Designing a minibinder against L-xylulose reductase

The target is an arthropod L-xylulose reductase.

Target sequence: MKARGKGGSIVNLSSVAGMIGIKDHLVYGATKAALDNMTKVWALELGPHNIRVNSVNPTVTLTEMGEVGWSDPAVRDPWLAQHPLRRFCQPHDVAHTVLYLLSDKSDMITGAILPIDGGLTCV

Starting binder sequence: MTIKEAVREQLKQGKVFKDALGVPVNIIVRDYDTGEVFWSSDSDGDFASLSPEQQAIVRLVRRLAARLLR

Predicted starting complex, target first:
Amino acid sequence: MKARGKGGSIVNLSSVAGMIGIKDHLVYGATKAALDNMTKVWALELGPHNIRVNSVNPTVTLTEMGEVGWSDPAVRDPWLAQHPLRRFCQPHDVAHTVLYLLSDKSDMITGAILPIDGGLTCV
Amino acid sequence: MTIKEAVREQLKQGKVFKDALGVPVNIIVRDYDTGEVFWSSDSDGDFASLSPEQQAIVRLVRRLAARLLR
Repeated sequence: MKARGKGGSIVNLSSVAGMIGIKDHLVYGATKAALDNMTKVWALELGPHNIRVNSVNPTVTLTEMGEVGWSDPAVRDPWLAQHPLRRFCQPHDVAHTVLYLLSDKSDMITGAILPIDGGLTCV
Repeated sequence: MTIKEAVREQLKQGKVFKDALGVPVNIIVRDYDTGEVFWSSDSDGDFASLSPEQQAIVRLVRRLAARLLR
């Protein structure tokens, strides 16, 4: 009779910039796209050890400091209009999804590249 | 393979991208054997180097994990 480790869950902090082309994000976007492929390879290889690996890919996530940078409607509104939900993330929008992926309620989710983006990347 | 060994290997691979491209790999991990939830990075663990939004996300996940995860 063997005792086995219970494994765990890994969530990679990625970005919508790895999923769609975003101006002035050439290197950043390439790195996040590579990270998302690493997510898939690690999910494949670590699954036998009961280790799940997923990426979350947020859109713009507002903190109080970030809100200053997005306060100009001429910058904000065209970008915001591309989001079906017409809003950016708050930190809790990302954190709740991360907690779900860390929980045992997502035991069949591995290798997922999961946008948290108000629909930005689906249109 | 333990989850801590897997994290170490993943961050070693991410360091190639950080060194070449200047963009660190950041992960949030739950170890099911211990229940521990932690952030890790190929940037030598300097939390202050995270963007303000990433810091907010990591802090909130850690605060809520003790209440919301079993």

All structures and outcomes here are computed predictions, and none has been verified by measurement.

1. What happens when the starting binder takes T2F near its N-terminus, R30L in its strand and V61W in its second helix? Prediction: The modelled interaction gets much weaker. Binder V61 sits against target A95, V98 and L99, where tryptophan may be too bulky. The mutant cannot be placed reliably on the target, however, so no contacts show which swap is responsible.

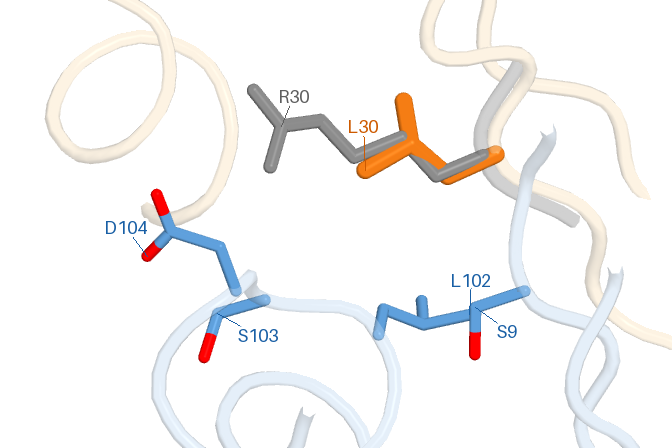
R30L beside target S9, L102, S103 and D104, with the old side chain gray, the new one orange and target residues blue. In every panel, a dashed line is a polar contact in that particular model; a bond that most other predictions lack is treated as absent in the text.

2. How does the starting binder respond to A6Q and F17Y in its first helix? Prediction: The pair greatly weakens the modelled interaction. Binder Q6 still meets target L46, while Y17 keeps target M38 but loses A34. Both swaps bring polar groups to a greasy surface, which may make it costlier to bury.

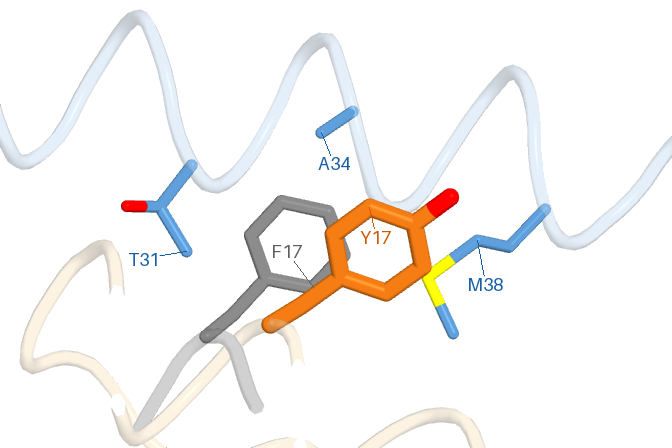
F17Y with target T31, A34 and M38.

3. What about R30E in the strand, Y32A in the loop after it and L64Y in the second helix? Prediction: The modelled interaction is far weaker than at the start. Binder Y32 lies along target K6 to S9 and hydrogen-bonds to target R52 and the backbone of L102 and S103. Alanine keeps only the backbone bond to target G7. The other swapped positions retain their partners, making this loss a plausible cause, though the charge reversal at binder position 30 may also matter.

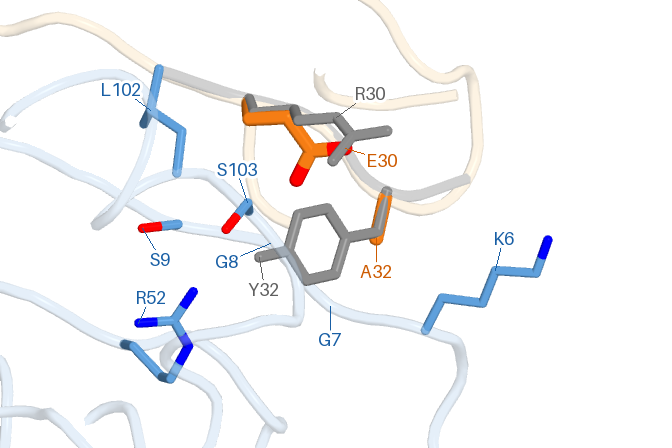
Y32A and R30E with target K6 to S9, R52, L102 and S103.

4. What follows from E9Y and F17M in the first helix, together with Y32R? Prediction: The modelled interaction gets stronger, and this mutant becomes the running best. Binder Y9 hydrogen-bonds to target E45, where glutamate had no lasting partner. The flexible binder M17 reaches target T31 and L35 as well as A34 and M38. Binder R32 trades much of the tyrosine's network for salt bridges to target D104 and D107. Any of the three could contribute.

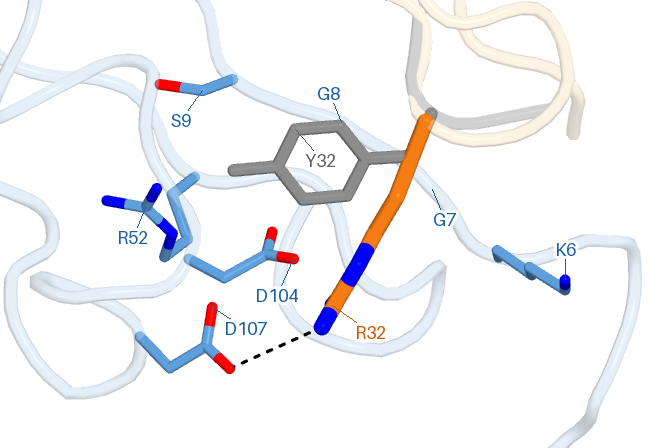
Y32R with target K6 to S9, R52, D104 and D107.

5. With those swaps carried forward, what do D31K in the strand and E53Y in the second helix do? Prediction: They leave the modelled interaction much weaker. Binder position 31 only grazes target G7 either way, and Y53 keeps target T61 but loses T63. Binder R30 and D33 also lose hydrogen bonds to the backbone of target L102 and K6, although D33 gains one to target G5. The strand's end may be disturbed.

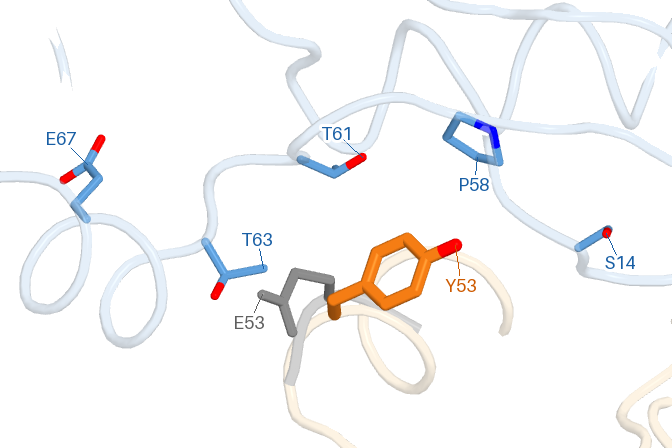
E53Y with target S14, P58, T61, T63 and E67.

6. What if L60A and R62A trim the second helix? Prediction: The modelled interaction stays about the same, and the running best stands. Binder L60 touches target H92 and A95, whereas alanine touches target P91. Binder position 62 has no lasting partner in either form. Neither long side chain seems essential.

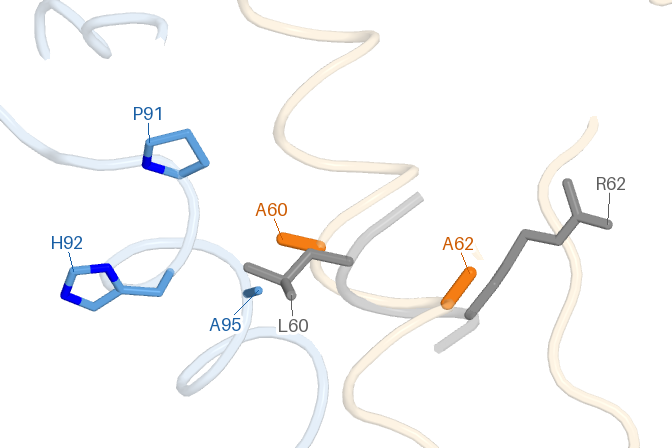
L60A and R62A with target P91, H92 and A95.

7. How do Y9R and Q10W fare in the first helix? Prediction: There is little change in the modelled interaction, and neither swap is kept. The binder gives up hydrogen bonds to target E45 and N12 and a contact with I10, while both new side chains rest against target W42. Packing on that broad ring may offset the losses.

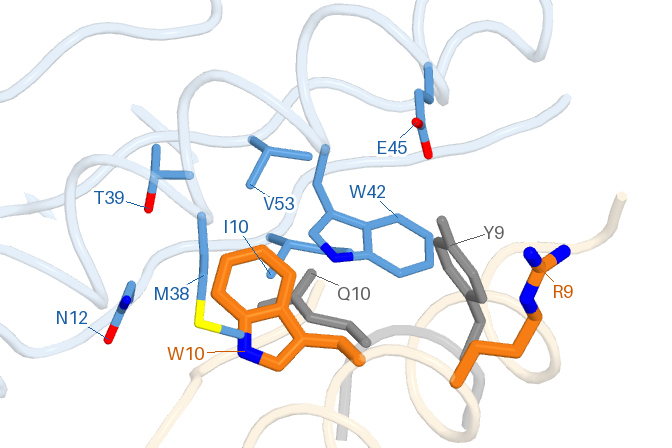
Q10W and Y9R with target I10, N12, W42 and E45.

8. What comes of E5M in the first helix and L60F in the second? Prediction: The modelled interaction weakens sharply. No dependable arrangement of the complex emerges. Binder E5 has no regular target partner, while L60 lies against target H92 and A95. Since alanine is tolerated there, a rigid ring may crowd the site, though E5M cannot be excluded.

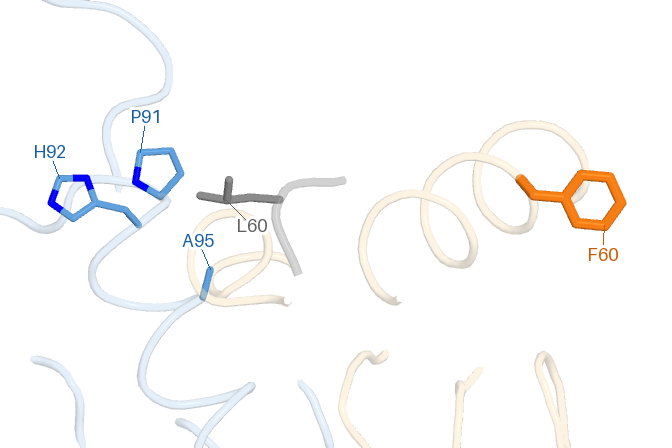
L60F laid onto the earlier design's pose, with target P91, H92 and A95.

9. Where do V23E, in the loop before the strand, and A56R, in the second helix, take the design? Prediction: The modelled interaction gets weaker. Binder R56 keeps target P91 and adds a salt bridge to target E64. Binder E23 stays against target Y28 and T31, as valine does, and partly burying its charge may cost more than the bridge returns.

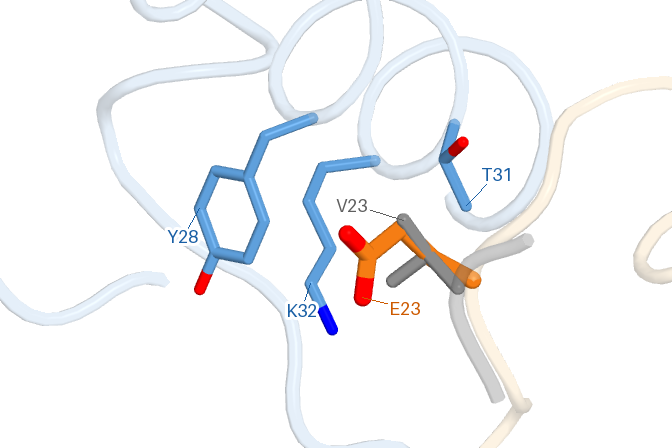
V23E with target Y28, T31 and K32.

10. What happens with Q10M in the first helix and R32N in the loop after the strand? Prediction: A stronger modelled interaction makes this the running best. Binder M10 gives up a hydrogen bond to target N12 but adds L46 to its contacts with target I10 and W42, a nonpolar patch that should suit methionine. Binder N32 loses the salt bridges, yet lies along target K6, G7 and G8 and hydrogen-bonds to the K6 backbone. The two contributions cannot be separated.

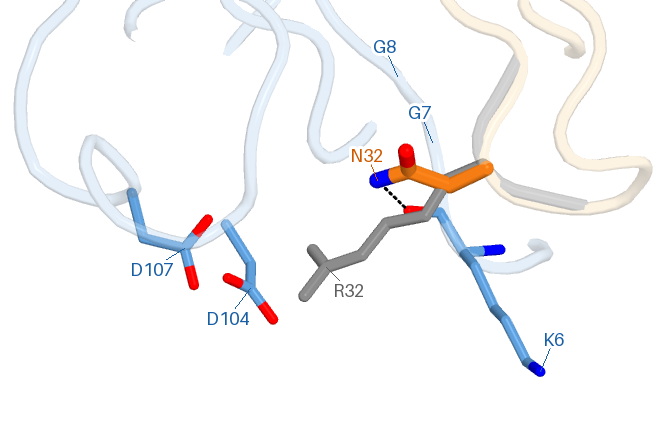
R32N with target K6, G7, G8, D104 and D107.

11. Building on that mutant, what do T2W near the N-terminus and I27D in the strand bring? Prediction: The modelled interaction becomes much weaker. Binder W2 finds new contacts with target A3, R4 and G5. Binder D27 keeps target I10 and N12 but loses V11, and its neighbors stop packing against target L13. A charge in the middle of this largely nonpolar strand interface is probably costly.

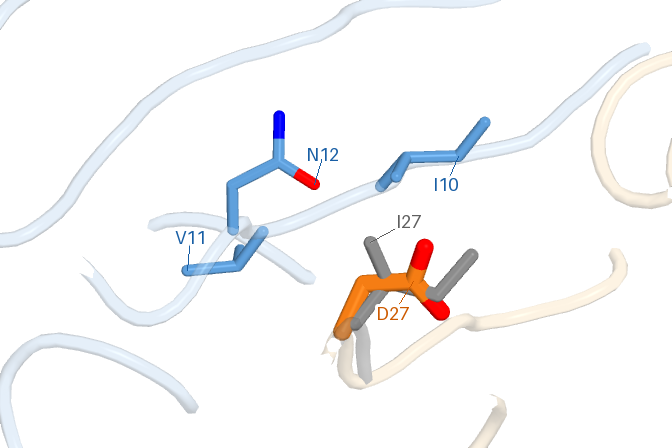
I27D with target I10, V11 and N12.

12. How does the first helix take V7T and M17S? Prediction: These swaps weaken the modelled interaction. Binder position 7 loses its faint touch on target I10, and S17 keeps target M38 but no longer reaches T31. Small polar side chains probably cover this surface less well.

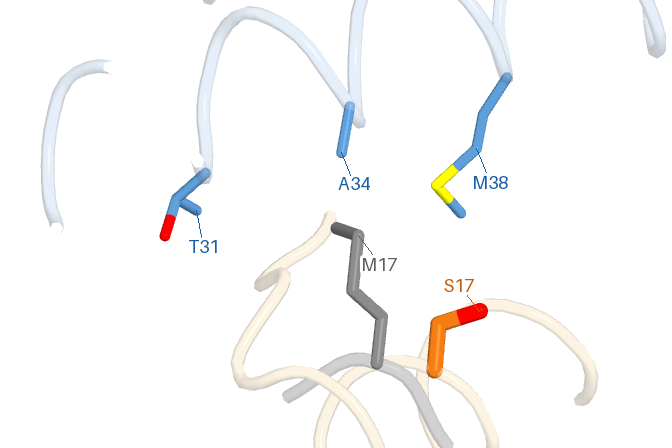
M17S with target T31, A34 and M38.

13. What results from V25L before the strand, I28Q within it and E53D in the second helix? Prediction: The modelled interaction comes out weaker. Binder position 25 moves from target L35 to W42, and the shorter D53 loses target T63. Binder Q28 preserves the backbone bond to target V11 and the contact with V98, but loses L13. An amide may be a poor substitute for isoleucine among these hydrophobic residues.

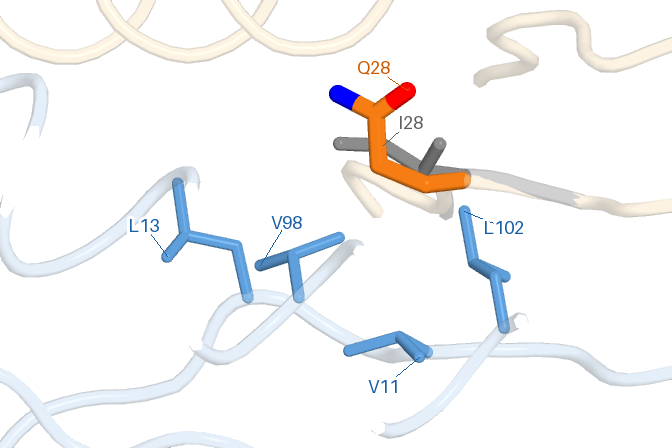
I28Q with target V11, L13, V98 and L102.

14. What of M10F in the first helix, R30N in the strand and D33P in the following loop? Prediction: A large drop in modelled strength follows. Binder F10 keeps target W42 but exchanges I10 and L46 for N12 and M38, suggesting that the ring cannot sit where methionine does. Binder N30 adds a hydrogen bond to the backbone of target L102, while P33 loses one to target K6. Proline may also constrain the loop.

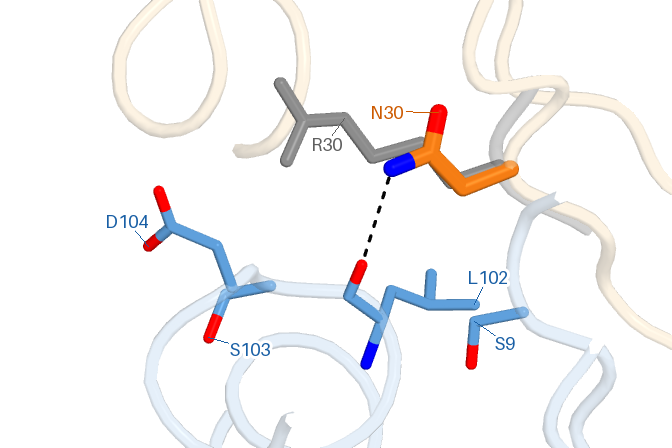
R30N with target S9, L102, S103 and D104.

15. What if M1N at the N-terminus accompanies V25Y before the strand? Prediction: The modelled interaction gets far weaker. Binder M1 rests against target H49 and makes a backbone hydrogen bond with it, and asparagine does neither. Binder Y25 keeps target L35 while adding W42 and a hydrogen bond to N12. The lost terminal contact may outweigh these gains, or the ring may fit with strain.

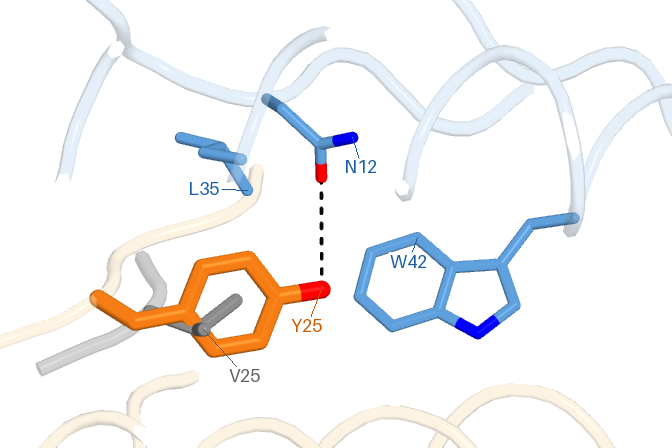
V25Y with target N12, L35 and W42.

16. How do P24L, in the loop before the strand, and L68Y, at the end of the second helix, change things? Prediction: The modelled interaction strengthens, and both swaps enter the running best. Binder Y68 settles against target L99, which leucine only brushes. Binder L24 makes little contact itself, but its neighbor V23 gains target L35 and M38, and binder V25 shifts from target L35 to W42. Removing proline may let the loop reseat, though neither swap is tested alone.

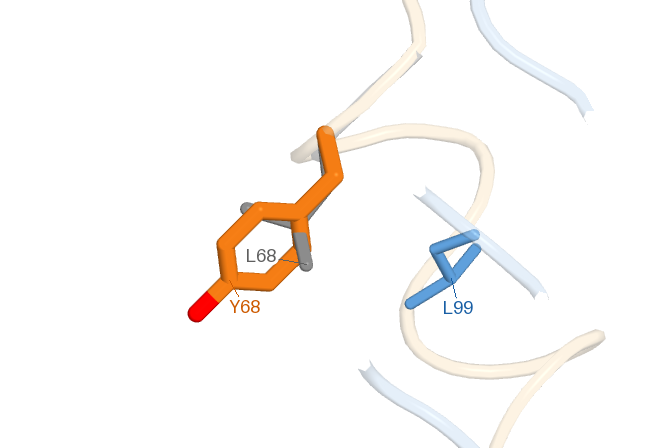
L68Y with target L99.

17. On that background, what is the effect of V23T in the same loop and I27V in the strand? Prediction: The result is a much weaker modelled interaction. Binder V27 still touches target I10, V11 and N12. Binder T23, however, loses target L35 and M38 and scarcely reaches T31. Threonine is about valine's size, so its hydroxyl may be the trouble, although thinner packing at binder position 27 could contribute.

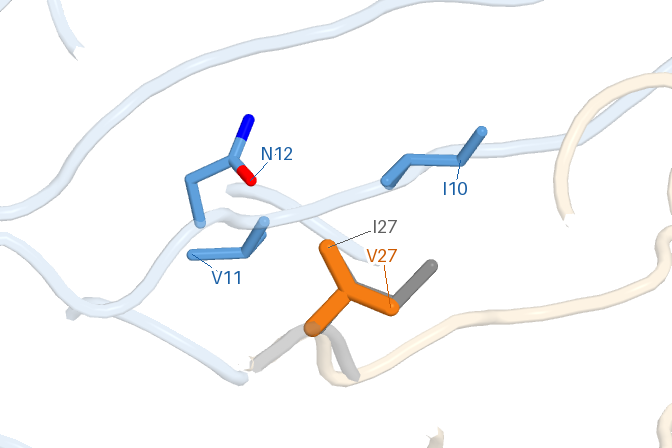
I27V with target I10, V11 and N12.

18. What do E53N and L64F do in the second helix? Prediction: The modelled interaction holds roughly steady, so the running best is unchanged. Binder N53 stays on target T61 and adds a hydrogen bond to its backbone, while F64 loses most of leucine's contact with target L99. The gain and loss may cancel.

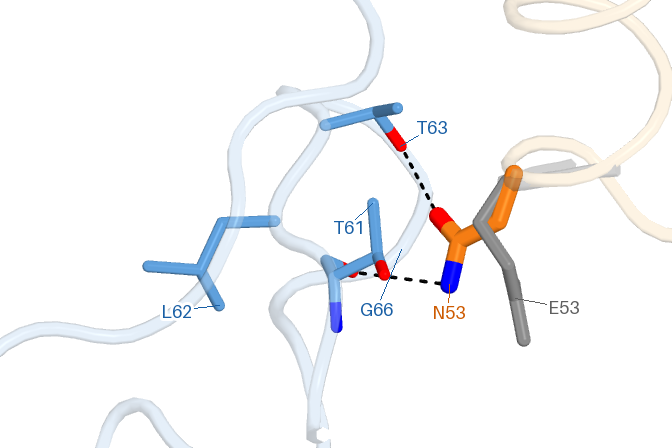
E53N with target T61, L62, T63 and G66.

19. How does the binder fare with M10W in the first helix, I28F in the strand and V61I in the second helix? Prediction: Its modelled interaction is much weaker. Binder F28 and I61 keep the same partners, but W10 loses target I10. Binder Q13 also loses a hydrogen bond to target W42, and binder V23 leaves target L35 and M38. The added bulk may push neighboring parts of the interface apart.

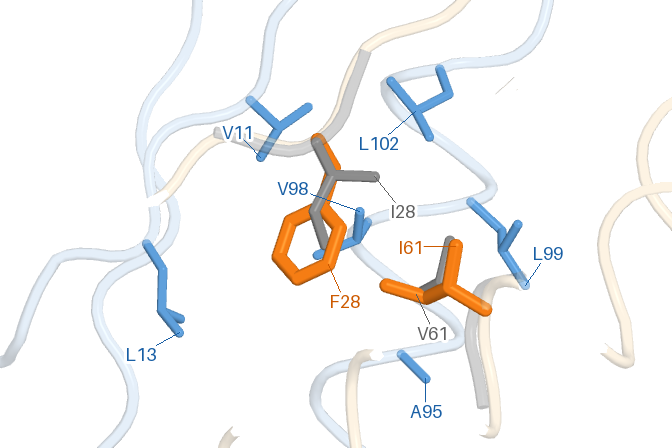
I28F and V61I with target V11, L13, A95, V98, L99 and L102.

The best design overall is mutant 16, whose modelled interaction is far stronger than the starting binder's. It carries E9Y, Q10M, F17M, P24L, Y32N and L68Y.

Final binder sequence: MTIKEAVRYMLKQGKVMKDALGVLVNIIVRDNDTGEVFWSSDSDGDFASLSPEQQAIVRLVRRLAARYLR

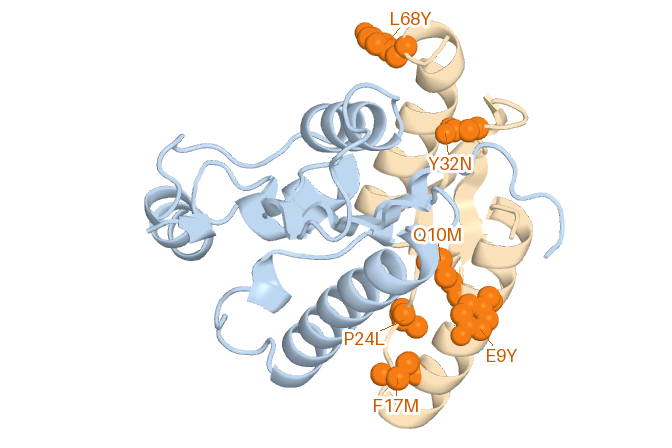
The final complex, with the target pale blue, the binder pale orange and side chains that differ from the start as orange spheres.

What does this target want from a binder? The predictions favor a strand whose backbone, at binder positions 26, 28 and 30, pairs with target L13, V11 and S9, with isoleucines at binder positions 27 and 28 supplying hydrophobic packing. Just beyond it, binder position 32 appears to need a side chain that makes polar contacts, such as asparagine against the target's K6 to G8 loop.

On one side of the strand, the favored binder has flexible methionines at positions 10 and 17 and valines at 23 and 25, covering the target helix from T31 to L46, while binder M1 meets target H49. On the other, binder V61, L64 and Y68 gather around target L99. Because the swaps come in groups, these preferences are inferences. The predictions argue against polar or charged side chains at binder positions 17, 23, 27 and 28, against alanine at 32, and against large rings at 10, 25, 28, 60 and 61.